# Substitutions in an antibody against a Kitasatospora immunity protein

The surface this antibody covers is a patchwork of short helices, loops and strands, with acidic side chains and arginines set among exposed hydrophobic ones. It belongs to an Immunity protein 35 domain-containing protein from Kitasatospora. All structures and binding effects here are computed, and none is measured.

Target sequence: MLSRSEAHDRAKEFLDQHYVNDPMTIVLQPELTAEHDWAWAVRFDSQEHLDTGDIFKAPFNRLLIVPKDGSPVHLAPTGFTMDQTAHYLGTGEHPGQQTEG

Starting antibody Fv: VH: EVQLQQSGAELVRPGALVKLSCKASGFTITKYAMHWVKQRPEQGLELIGWISVDSGKTIYDPKFQDKASITADTSSNTAYLQLSSLTSEDTAVYYCARNKRPTGLYWGQGTTLTVSS VL: DIKMTQSPSSMSASLGESVTITCKASRDIWFDLSWYQQKPWKSPKTLIYYGKFLEDGVPSRFSGSGSGQDYSLTISSLESDDTATYYCLQTYGRLFTFGSGTKLELK

Structure prediction before any mutation:
Amino acid sequence: MLSRSEAHDRAKEFLDQHYVNDPMTIVLQPELTAEHDWAWAVRFDSQEHLDTGDIFKAPFNRLLIVPKDGSPVHLAPTGFTMDQTAHYLGTGEHPGQQTEG
Amino acid sequence: EVQLQQSGAELVRPGALVKLSCKASGFTITKYAMHWVKQRPEQGLELIGWISVDSGKTIYDPKFQDKASITADTSSNTAYLQLSSLTSEDTAVYYCARNKRPTGLYWGQGTTLTVSS
Amino acid sequence: DIKMTQSPSSMSASLGESVTITCKASRDIWFDLSWYQQKPWKSPKTLIYYGKFLEDGVPSRFSGSGSGQDYSLTISSLESDDTATYYCLQTYGRLFTFGSGTKLELK
Repeated sequence: MLSRSEAHDRAKEFLDQHYVNDPMTIVLQPELTAEHDWAWAVRFDSQEHLDTGDIFKAPFNRLLIVPKDGSPVHLAPTGFTMDQTAHYLGTGEHPGQQTEG
Repeated sequence: EVQLQQSGAELVRPGALVKLSCKASGFTITKYAMHWVKQRPEQGLELIGWISVDSGKTIYDPKFQDKASITADTSSNTAYLQLSSLTSEDTAVYYCARNKRPTGLYWGQGTTLTVSS
Repeated sequence: DIKMTQSPSSMSASLGESVTITCKASRDIWFDLSWYQQKPWKSPKTLIYYGKFLEDGVPSRFSGSGSGQDYSLTISSLESDDTATYYCLQTYGRLFTFGSGTKLELK
């Protein structure tokens, strides 16, 4: 199971690759990391947004899901209800594709 | 020191147009989002909208989209709020604000607008 | 647009007691929430940022908690100077929205 520190390392690796061609300066916000039963929720942003407050300079999605079991890091799903998000973070069960591979 | 100095109180007639100003010091507005907030005692705080000064893009709360126009003048380091077709519902204190890291707002002192026949 | 539901709208409490004010967002806002104190005829003053961190110069009897959609401001050991209206503000969306406010009076 991944520790908080390992989760941040995995998050940084993902973000460096995901935004490799983007001029934004992506930074983690480790003070906002939240632990859930199945995953770490890891906040990130652009330094440009943090400095200016201009949301047009921010990445669209500012939350990563880092599964504790070492499954792939991914951007937090959009479109979940609050209950669906809580269930997903607790169990890893995706509400819309429980049988999809 | 970040400061937002707003223009003085306004007393205007219904149907008129008013332009409120917010002069910044201690920072350059070009690098920030500048916000306008309305406060009536019974209504609390309402965002009118904001301007991304470097791009010139504006976003308005839908209830103010036909009422308000937000602009900025980088040469004077000043943001503006124009309100049109004034009614008694527009009587309020109007605040300008800049984003505050990491979240929140720096506030101007407010401008009281009174719309009276 | 993100709606903020703040409760209660008003409350009275005694010196030295603790009170809790809540805000619920209509969707996850993941700590992009701040709390403000406003006294009559004054601009709002920041108390809490990112839902839980205390602004410099604010007494430690103010504290914030929450995550996702649900956030709380707790004021412990109430003092007479705490008589004010309190607002939450979400800054996750492109349009910021305030809670409706909580008027706190000390008996």

Residues are numbered sequentially along each chain, without an antibody numbering scheme. Each variant is made from, and compared with, the current lead, which at first is the starting antibody.

## Light-chain Asp32 to Phe

Does light-chain Asp32 to Phe improve predicted binding? No, it makes it far worse, and the variant is dropped.

In CDR-L1, Asp32 forms a salt bridge with target Arg43. Phenylalanine removes the negative charge and adds a bulky ring, either of which could disrupt that pairing. The variant cannot be placed reliably on the target, so its contacts are unknown.

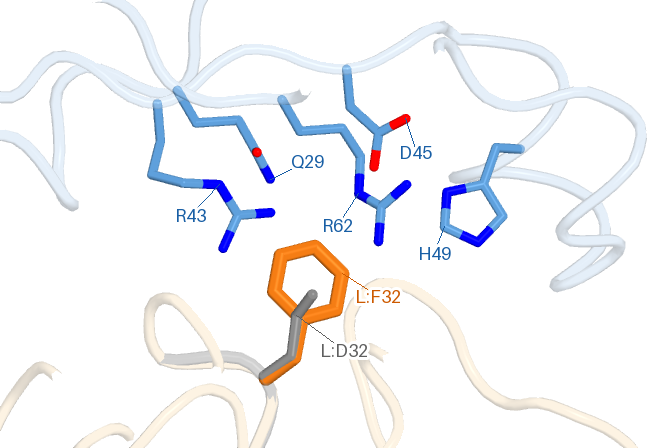
Light-chain Asp32 to Phe is laid onto the earlier pose near target Arg43 and Arg62, with the old side chain gray, the new one orange and target residues blue. The close-ups each come from a single predicted structure, whose polar contacts are dashed; the text counts only contacts that most of the models share.

## Heavy-chain Ala33 to Gln

Is the heavy-chain Ala33 to Gln variant modelled as a better, worse or equivalent binder? A worse one, so alanine stays.

Ala33, in CDR-H1, makes a backbone-to-backbone hydrogen bond with target Thr52 and touches target Asp54. Glutamine still touches Asp54 but bonds to the backbone of target Ile55 instead, while heavy-chain Asn99 loses its packing against Thr52. The longer side chain may push this loop out of place, a cost that new light-chain contacts with target Met82 and Thr85 do not offset.

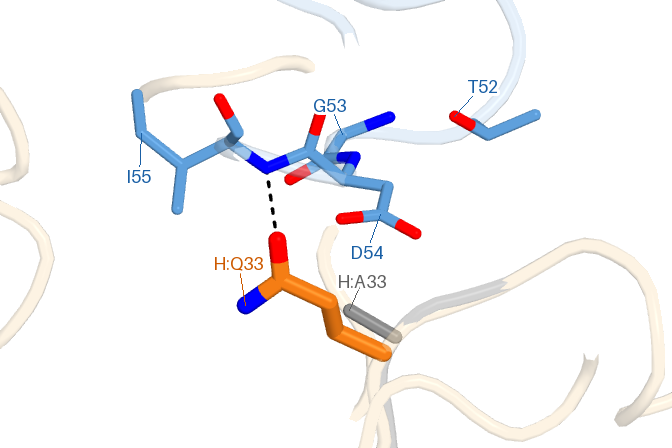
Heavy-chain Ala33 to Gln is shown with target Thr52, Gly53, Asp54 and Ile55.

## Light-chain Phe53 to Gly

Is light-chain Phe53 to Gly expected to enhance or reduce affinity? It is expected to reduce it sharply, and the lead is unchanged.

The ring of Phe53, in CDR-L2, rests against target Glu31. Glycine offers no side chain to cover that surface and may also loosen the loop. This is an inference, since the variant has no dependable modelled position on the target.

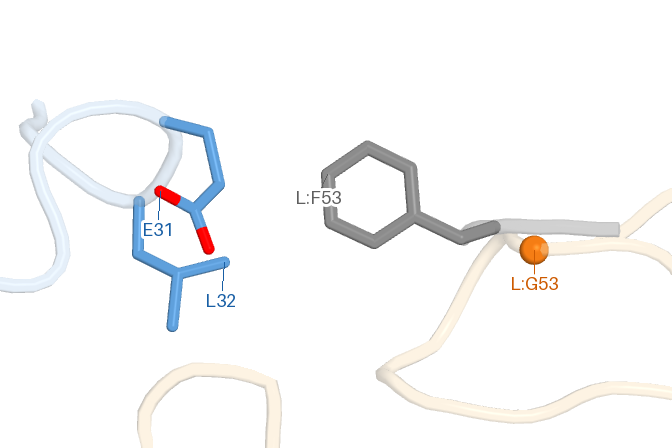
Light-chain Phe53 to Gly is shown with target Glu31 and Leu32.

## Heavy-chain Ser52 to Lys

Would heavy-chain Ser52 to Lys leave predicted binding unaffected? No, it would drop steeply, so serine is kept.

This CDR-H2 serine hydrogen-bonds to target Asp54. Lysine could in principle pair with an aspartate, but it is probably too long for a space that suits a small hydroxyl group. How the variant would sit on the target remains uncertain.

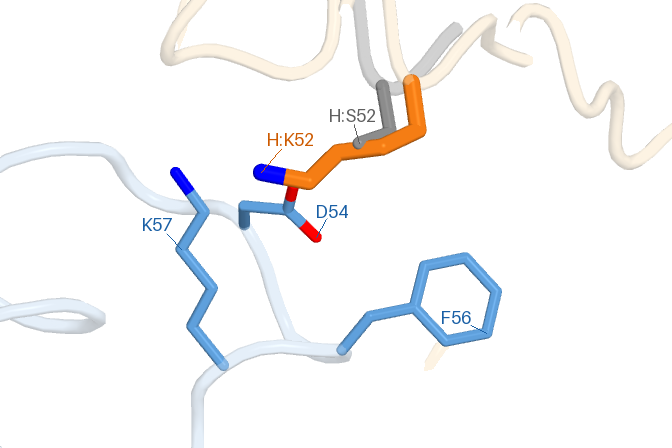
Heavy-chain Ser52 to Lys is laid onto the earlier pose beside target Asp54, Phe56 and Lys57.

## Heavy-chain Trp50 to Leu

After heavy-chain Trp50 to Leu, is the antibody predicted to attach better? Yes, and this variant becomes the current lead.

Trp50, in CDR-H2, spreads over target Asp54, Ile55 and Phe56, whereas leucine touches only Phe56. Its neighbours gain, however: heavy-chain Ser52 reaches Phe56, light-chain Phe96 reaches Ile55, and light-chain Phe53 reaches target Leu32. The smaller hydrophobic side chain may let the surfaces settle together, even though heavy-chain Ala33 loses its hydrogen bond to target Thr52 and heavy-chain Asn99 its packing there.

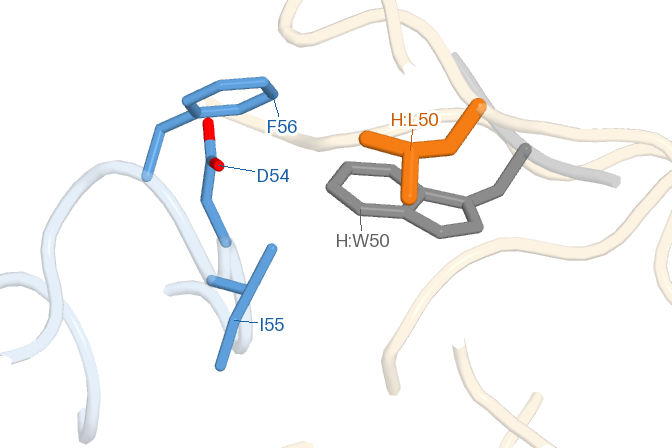
Heavy-chain Trp50 to Leu is shown with target Asp54, Ile55 and Phe56.

## Light-chain Phe96 to Val

Is computed binding enhanced in the light-chain Phe96 to Val variant? No, it is diminished, and the Leu50 design remains the lead.

Phe96, in CDR-L3, lies against target Ile55. Valine makes no lasting contact with the target, and heavy-chain Leu50 loses touch with target Phe56. Valine is hydrophobic too, but seems too short to fill this space.

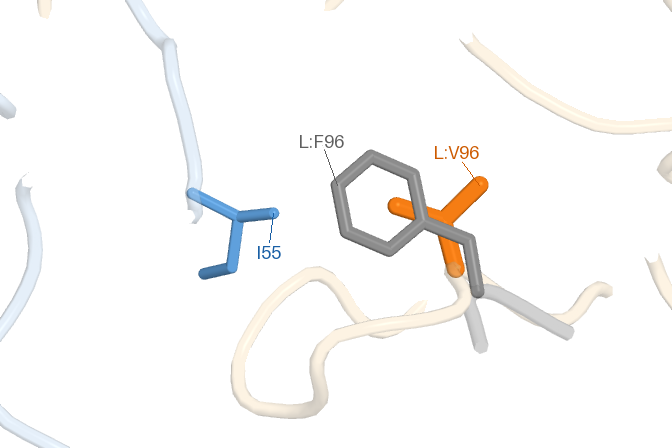
Light-chain Phe96 to Val is shown with target Ile55.

## Heavy-chain Pro102 to Ile

Does heavy-chain Pro102 to Ile improve predicted binding? No, it makes it worse, and proline stays.

Pro102, in CDR-H3, sits against target His49 and Leu50, and isoleucine keeps only His49. Contacts also disappear between heavy-chain Leu50 and target Phe56, light-chain Phe53 and target Leu32, and light-chain Phe96 and target Ile55. Such scattered losses suggest that proline holds a loop shape on which the wider fit depends.

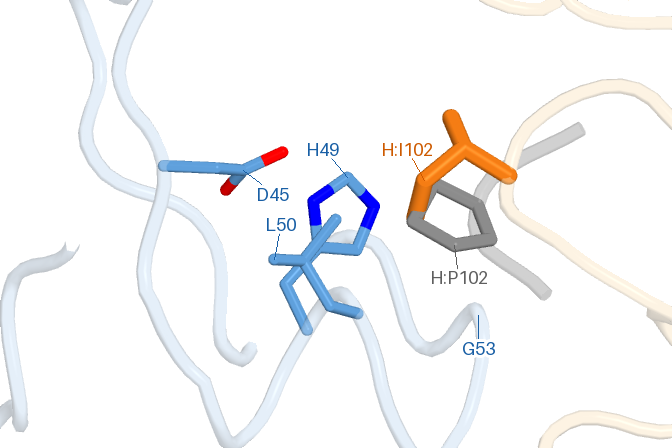
Heavy-chain Pro102 to Ile is shown with target Asp45, His49, Leu50 and Gly53.

## Heavy-chain Val53 to Pro

Does heavy-chain Val53 to Pro give a better, worse or equivalent binder in the model? A better one, which takes over as the current lead.

Val53, in CDR-H2, has no persistent target contact, while proline nestles against target Asp54. Heavy-chain Ala33 regains its backbone bond to target Thr52 and shifts from Asp54 to target Gly53, and heavy-chain Asn99 touches Thr52 again. Proline may fix the loop in a favorable shape, outweighing the loss of the heavy-chain Ser52 bond to Asp54 and the heavy-chain Leu50 contact with target Phe56.

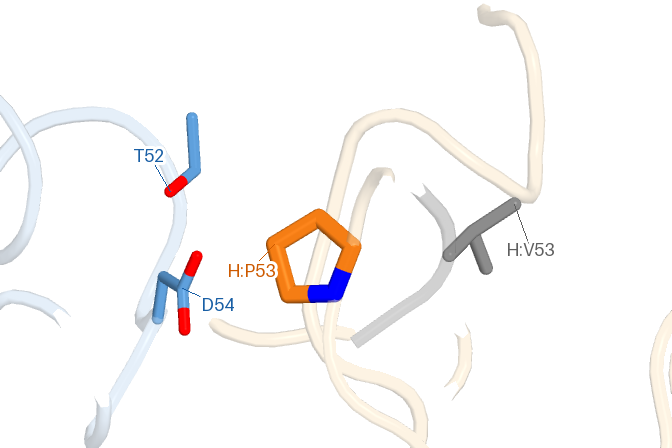
Heavy-chain Val53 to Pro is shown with target Thr52 and Asp54.

## Light-chain Phe53 to Lys

Should light-chain Phe53 to Lys be expected to raise or lower affinity? It is expected to lower it greatly, so phenylalanine stays.

In the current lead the ring covers target Glu31 and Leu32. Lysine only grazes Glu31, despite their opposite charges. Together with the glycine result, this suggests that the site needs a broad nonpolar face.

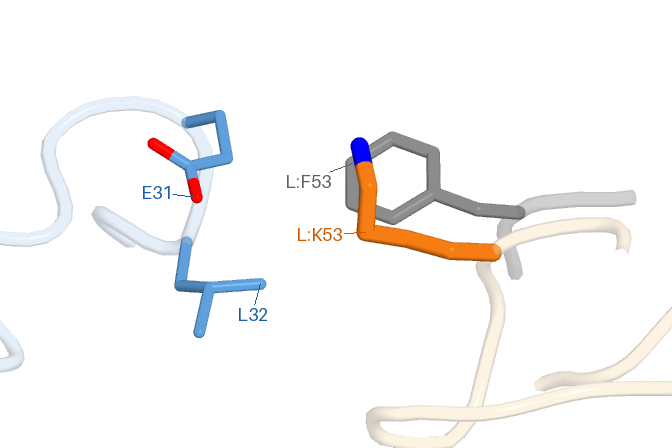
Light-chain Phe53 to Lys is shown with target Glu31 and Leu32.

## Heavy-chain Arg101 to Leu

Is it true that heavy-chain Arg101 to Leu leaves modelled binding unaffected? No, it falls a long way, and arginine is retained.

Arg101, in CDR-H3, both leans on target Asp51 and forms a salt bridge with it. Leucine keeps the contact but cannot pair with the charge. With no other contacts changing, the lost salt bridge is the likely cause.

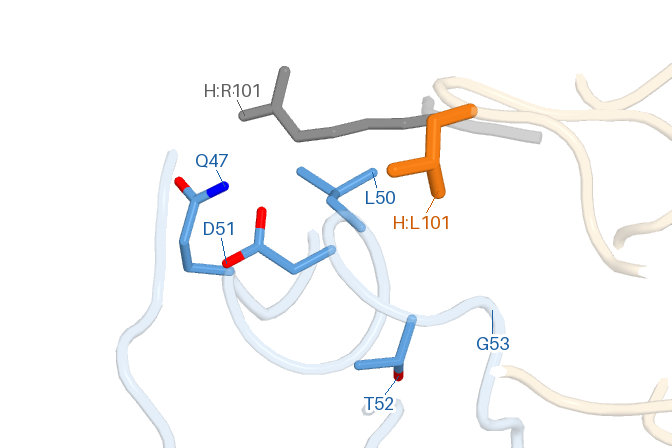
Heavy-chain Arg101 to Leu is shown with target Leu50, Asp51 and Thr52.

## Light-chain Arg94 to Phe

With light-chain Arg94 to Phe, is the antibody predicted to attach better? No, about as before, and the lead stands.

Both side chains at this CDR-L3 position touch target Ile55. Arginine apparently contributes through its hydrocarbon stem rather than its charge, and a ring can do the same job.

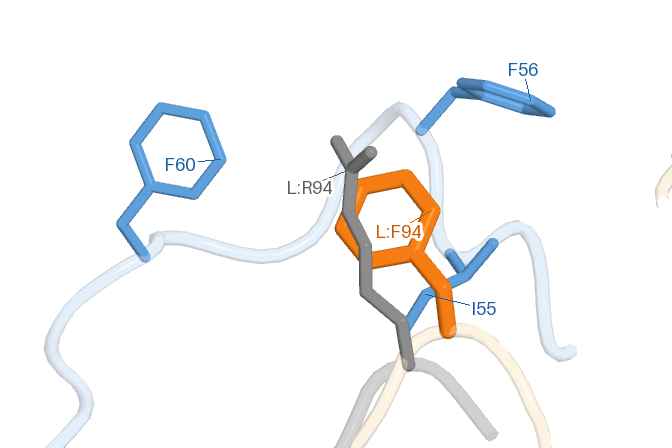
Light-chain Arg94 to Phe is shown with target Ile55, Phe56 and Phe60.

## Heavy-chain Pro102 to Val

Is predicted binding enhanced by heavy-chain Pro102 to Val? No, it is diminished, and the variant is set aside.

In the current lead Pro102 just brushes target Leu50, while valine presses against both His49 and Leu50 of the target. Yet heavy-chain Arg101 loses its packing and salt bridge with target Asp51, and light-chain Asp28 its hydrogen bond to target Thr85. As with isoleucine, the damage appears elsewhere, again suggesting that proline serves to shape the loop.

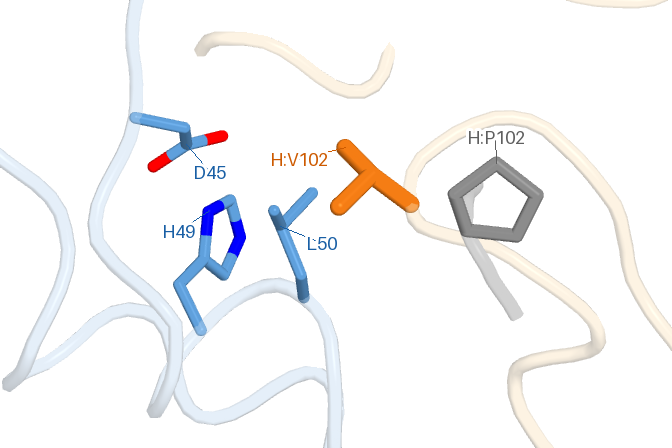
Heavy-chain Pro102 to Val is shown near target His49 and Leu50, with the old binder laid onto the new pose.

## Light-chain Asp28 to Pro

Does light-chain Asp28 to Pro improve computed binding? Yes, and it is carried forward in the current lead.

Asp28, in CDR-L1, touches and hydrogen-bonds to target Thr85, whereas proline only skims target Phe80 and Thr85. Elsewhere, light-chain Gln69 gains a hydrogen bond to the backbone of target Met82, and light-chain Tyr92 gains one to the backbone of target Arg62. Proline's own contacts do not explain the gain, but a stiffer loop may position these other residues better.

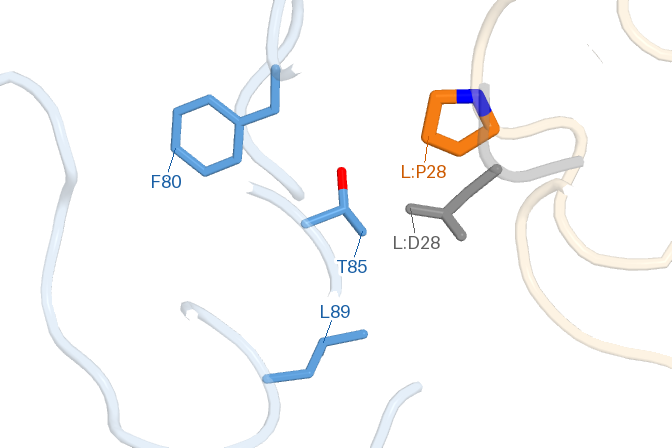
Light-chain Asp28 to Pro is shown with target Phe80, Thr85 and Leu89.

## Light-chain Trp30 to Tyr

Is the light-chain Trp30 to Tyr variant predicted to be a better, worse or equivalent binder? A worse one, so tryptophan stays.

Trp30, in CDR-L1, covers target Leu63, Thr85 and Leu89, and its backbone bonds to target Arg43. Tyrosine keeps that bond and both leucines, and leans on Arg43, but no longer reaches Thr85. Light-chain Gln69 also loses its bond to target Met82. The larger ring probably spans this patch better.

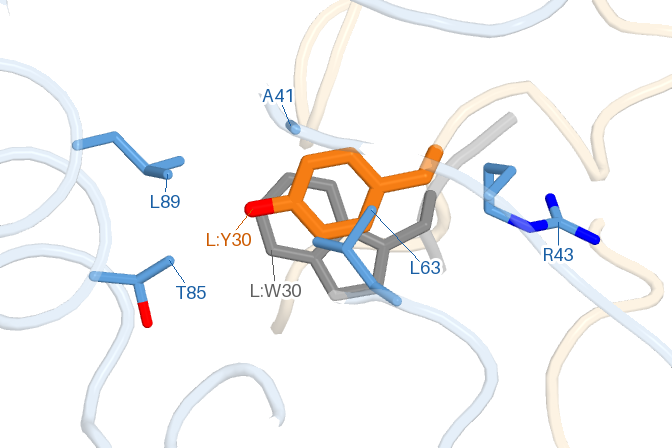
Light-chain Trp30 to Tyr is shown with target Arg43, Leu63, Thr85 and Leu89.

## Heavy-chain Asn99 to Pro

Is heavy-chain Asn99 to Pro expected to enhance or reduce affinity? Neither, and it is not adopted.

Asn99, in CDR-H3, touches target Thr52 and Gly53, and proline keeps only Gly53. Heavy-chain Ala33 and Pro53 also lose their hold on Thr52, but heavy-chain Ser52 bonds to target Asp54 again and heavy-chain Leu50 returns to target Phe56. These exchanges appear to cancel.

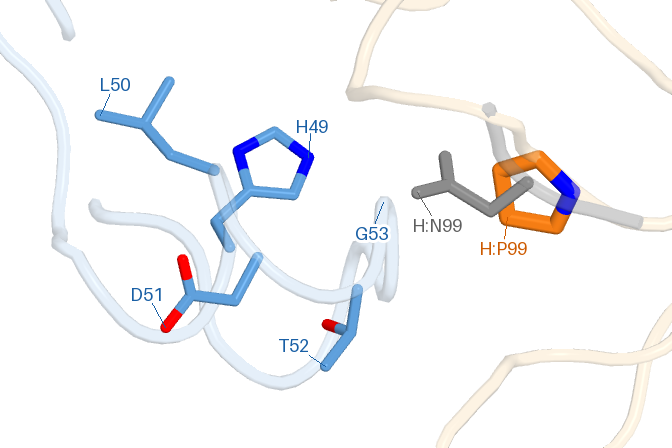
Heavy-chain Asn99 to Pro is shown with target His49 through Gly53.

## Heavy-chain Ile59 to Leu

Would heavy-chain Ile59 to Leu leave predicted binding unaffected? Yes, essentially, and the lead keeps isoleucine.

Ile59, in CDR-H2, touches target Ile55 and Phe56, while leucine holds no consistent contact. A salt bridge forms between heavy-chain Asp54 and target Lys57, which may make up for the lost packing.

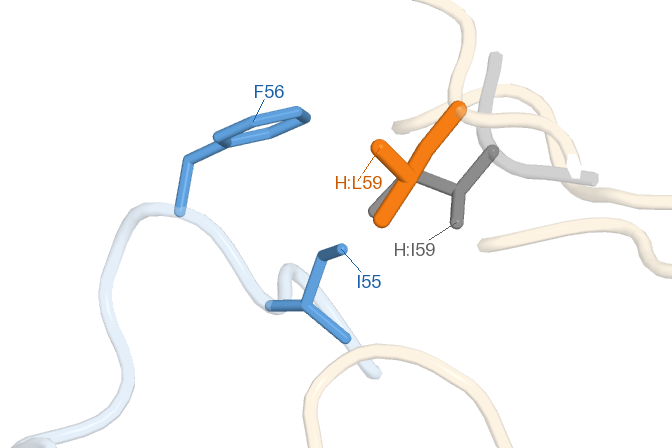
Heavy-chain Ile59 to Leu is shown with target Ile55 and Phe56.

## Heavy-chain Asn99 to His

After heavy-chain Asn99 to His, is the antibody modelled to attach better? No, about as before, so asparagine stays.

Histidine keeps the contacts with target Thr52 and Gly53 and adds hydrogen bonds to the backbone of target Leu50 and Gly53. The backbone of light-chain Thr91 also bonds to target Arg62. These additions leave the neutral result unexplained, though they may merely replace bonds to water. As with proline, the position appears tolerant.

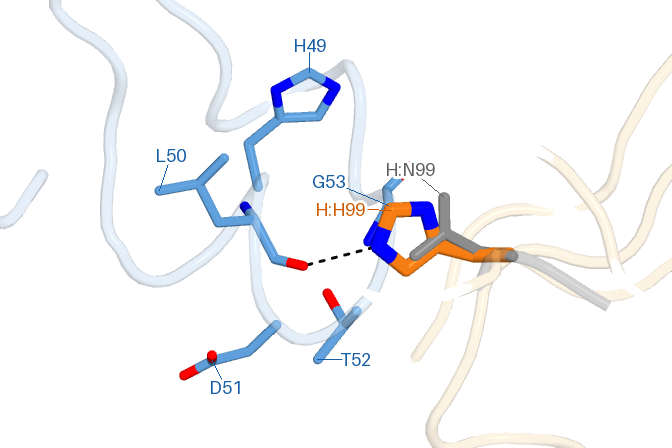
Heavy-chain Asn99 to His is shown with target His49 through Gly53.

## The resulting design

The best design combines heavy-chain Trp50 to Leu, heavy-chain Val53 to Pro and light-chain Asp28 to Pro. It is predicted to bind far better than the starting antibody, with a confidently modelled interface.

Final sequence: VH: EVQLQQSGAELVRPGALVKLSCKASGFTITKYAMHWVKQRPEQGLELIGLISPDSGKTIYDPKFQDKASITADTSSNTAYLQLSSLTSEDTAVYYCARNKRPTGLYWGQGTTLTVSS VL: DIKMTQSPSSMSASLGESVTITCKASRPIWFDLSWYQQKPWKSPKTLIYYGKFLEDGVPSRFSGSGSGQDYSLTISSLESDDTATYYCLQTYGRLFTFGSGTKLELK

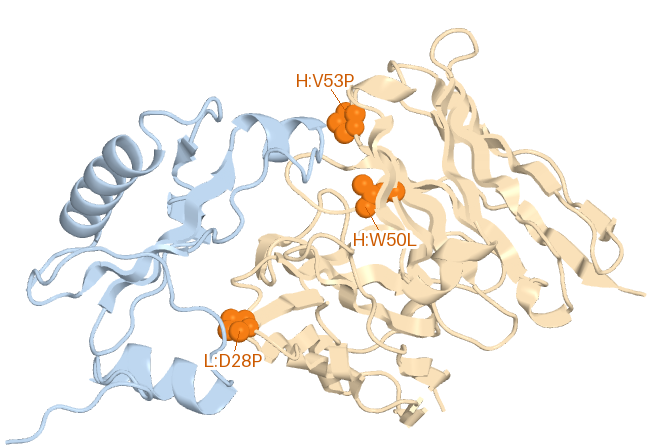
The final complex shows the target in pale blue and the binder in pale orange, with side chains that differ from the start as orange spheres.

## What this target wants from a binder

The predictions favor charged partners at specific sites: heavy-chain Arg101 for target Asp51, and light-chain Asp32 for target Arg43 and Arg62. They also favor large aromatic side chains, with light-chain Trp30 over target Leu63, Thr85 and Leu89, and light-chain Phe53 over target Glu31 and Leu32. Light-chain Phe96 is preferred to valine near target Ile55.

Along the target stretch from Thr52 to Phe56, the predictions favor compact heavy-chain residues: Ala33, Ser52, and leucine rather than tryptophan at position 50. Proline is favored at heavy-chain 53 and 102 and light-chain 28, probably for loop shape. Light-chain 94 and heavy-chain 59 and 99 tolerate the substitutions tried.

The predictions argue against trading the charged anchors for hydrophobic residues, shrinking the light-chain aromatics, replacing heavy-chain Pro102, or adding lysine merely because an acidic residue is near. Extra contacts at one position are a poor guide unless the rest of the interface holds.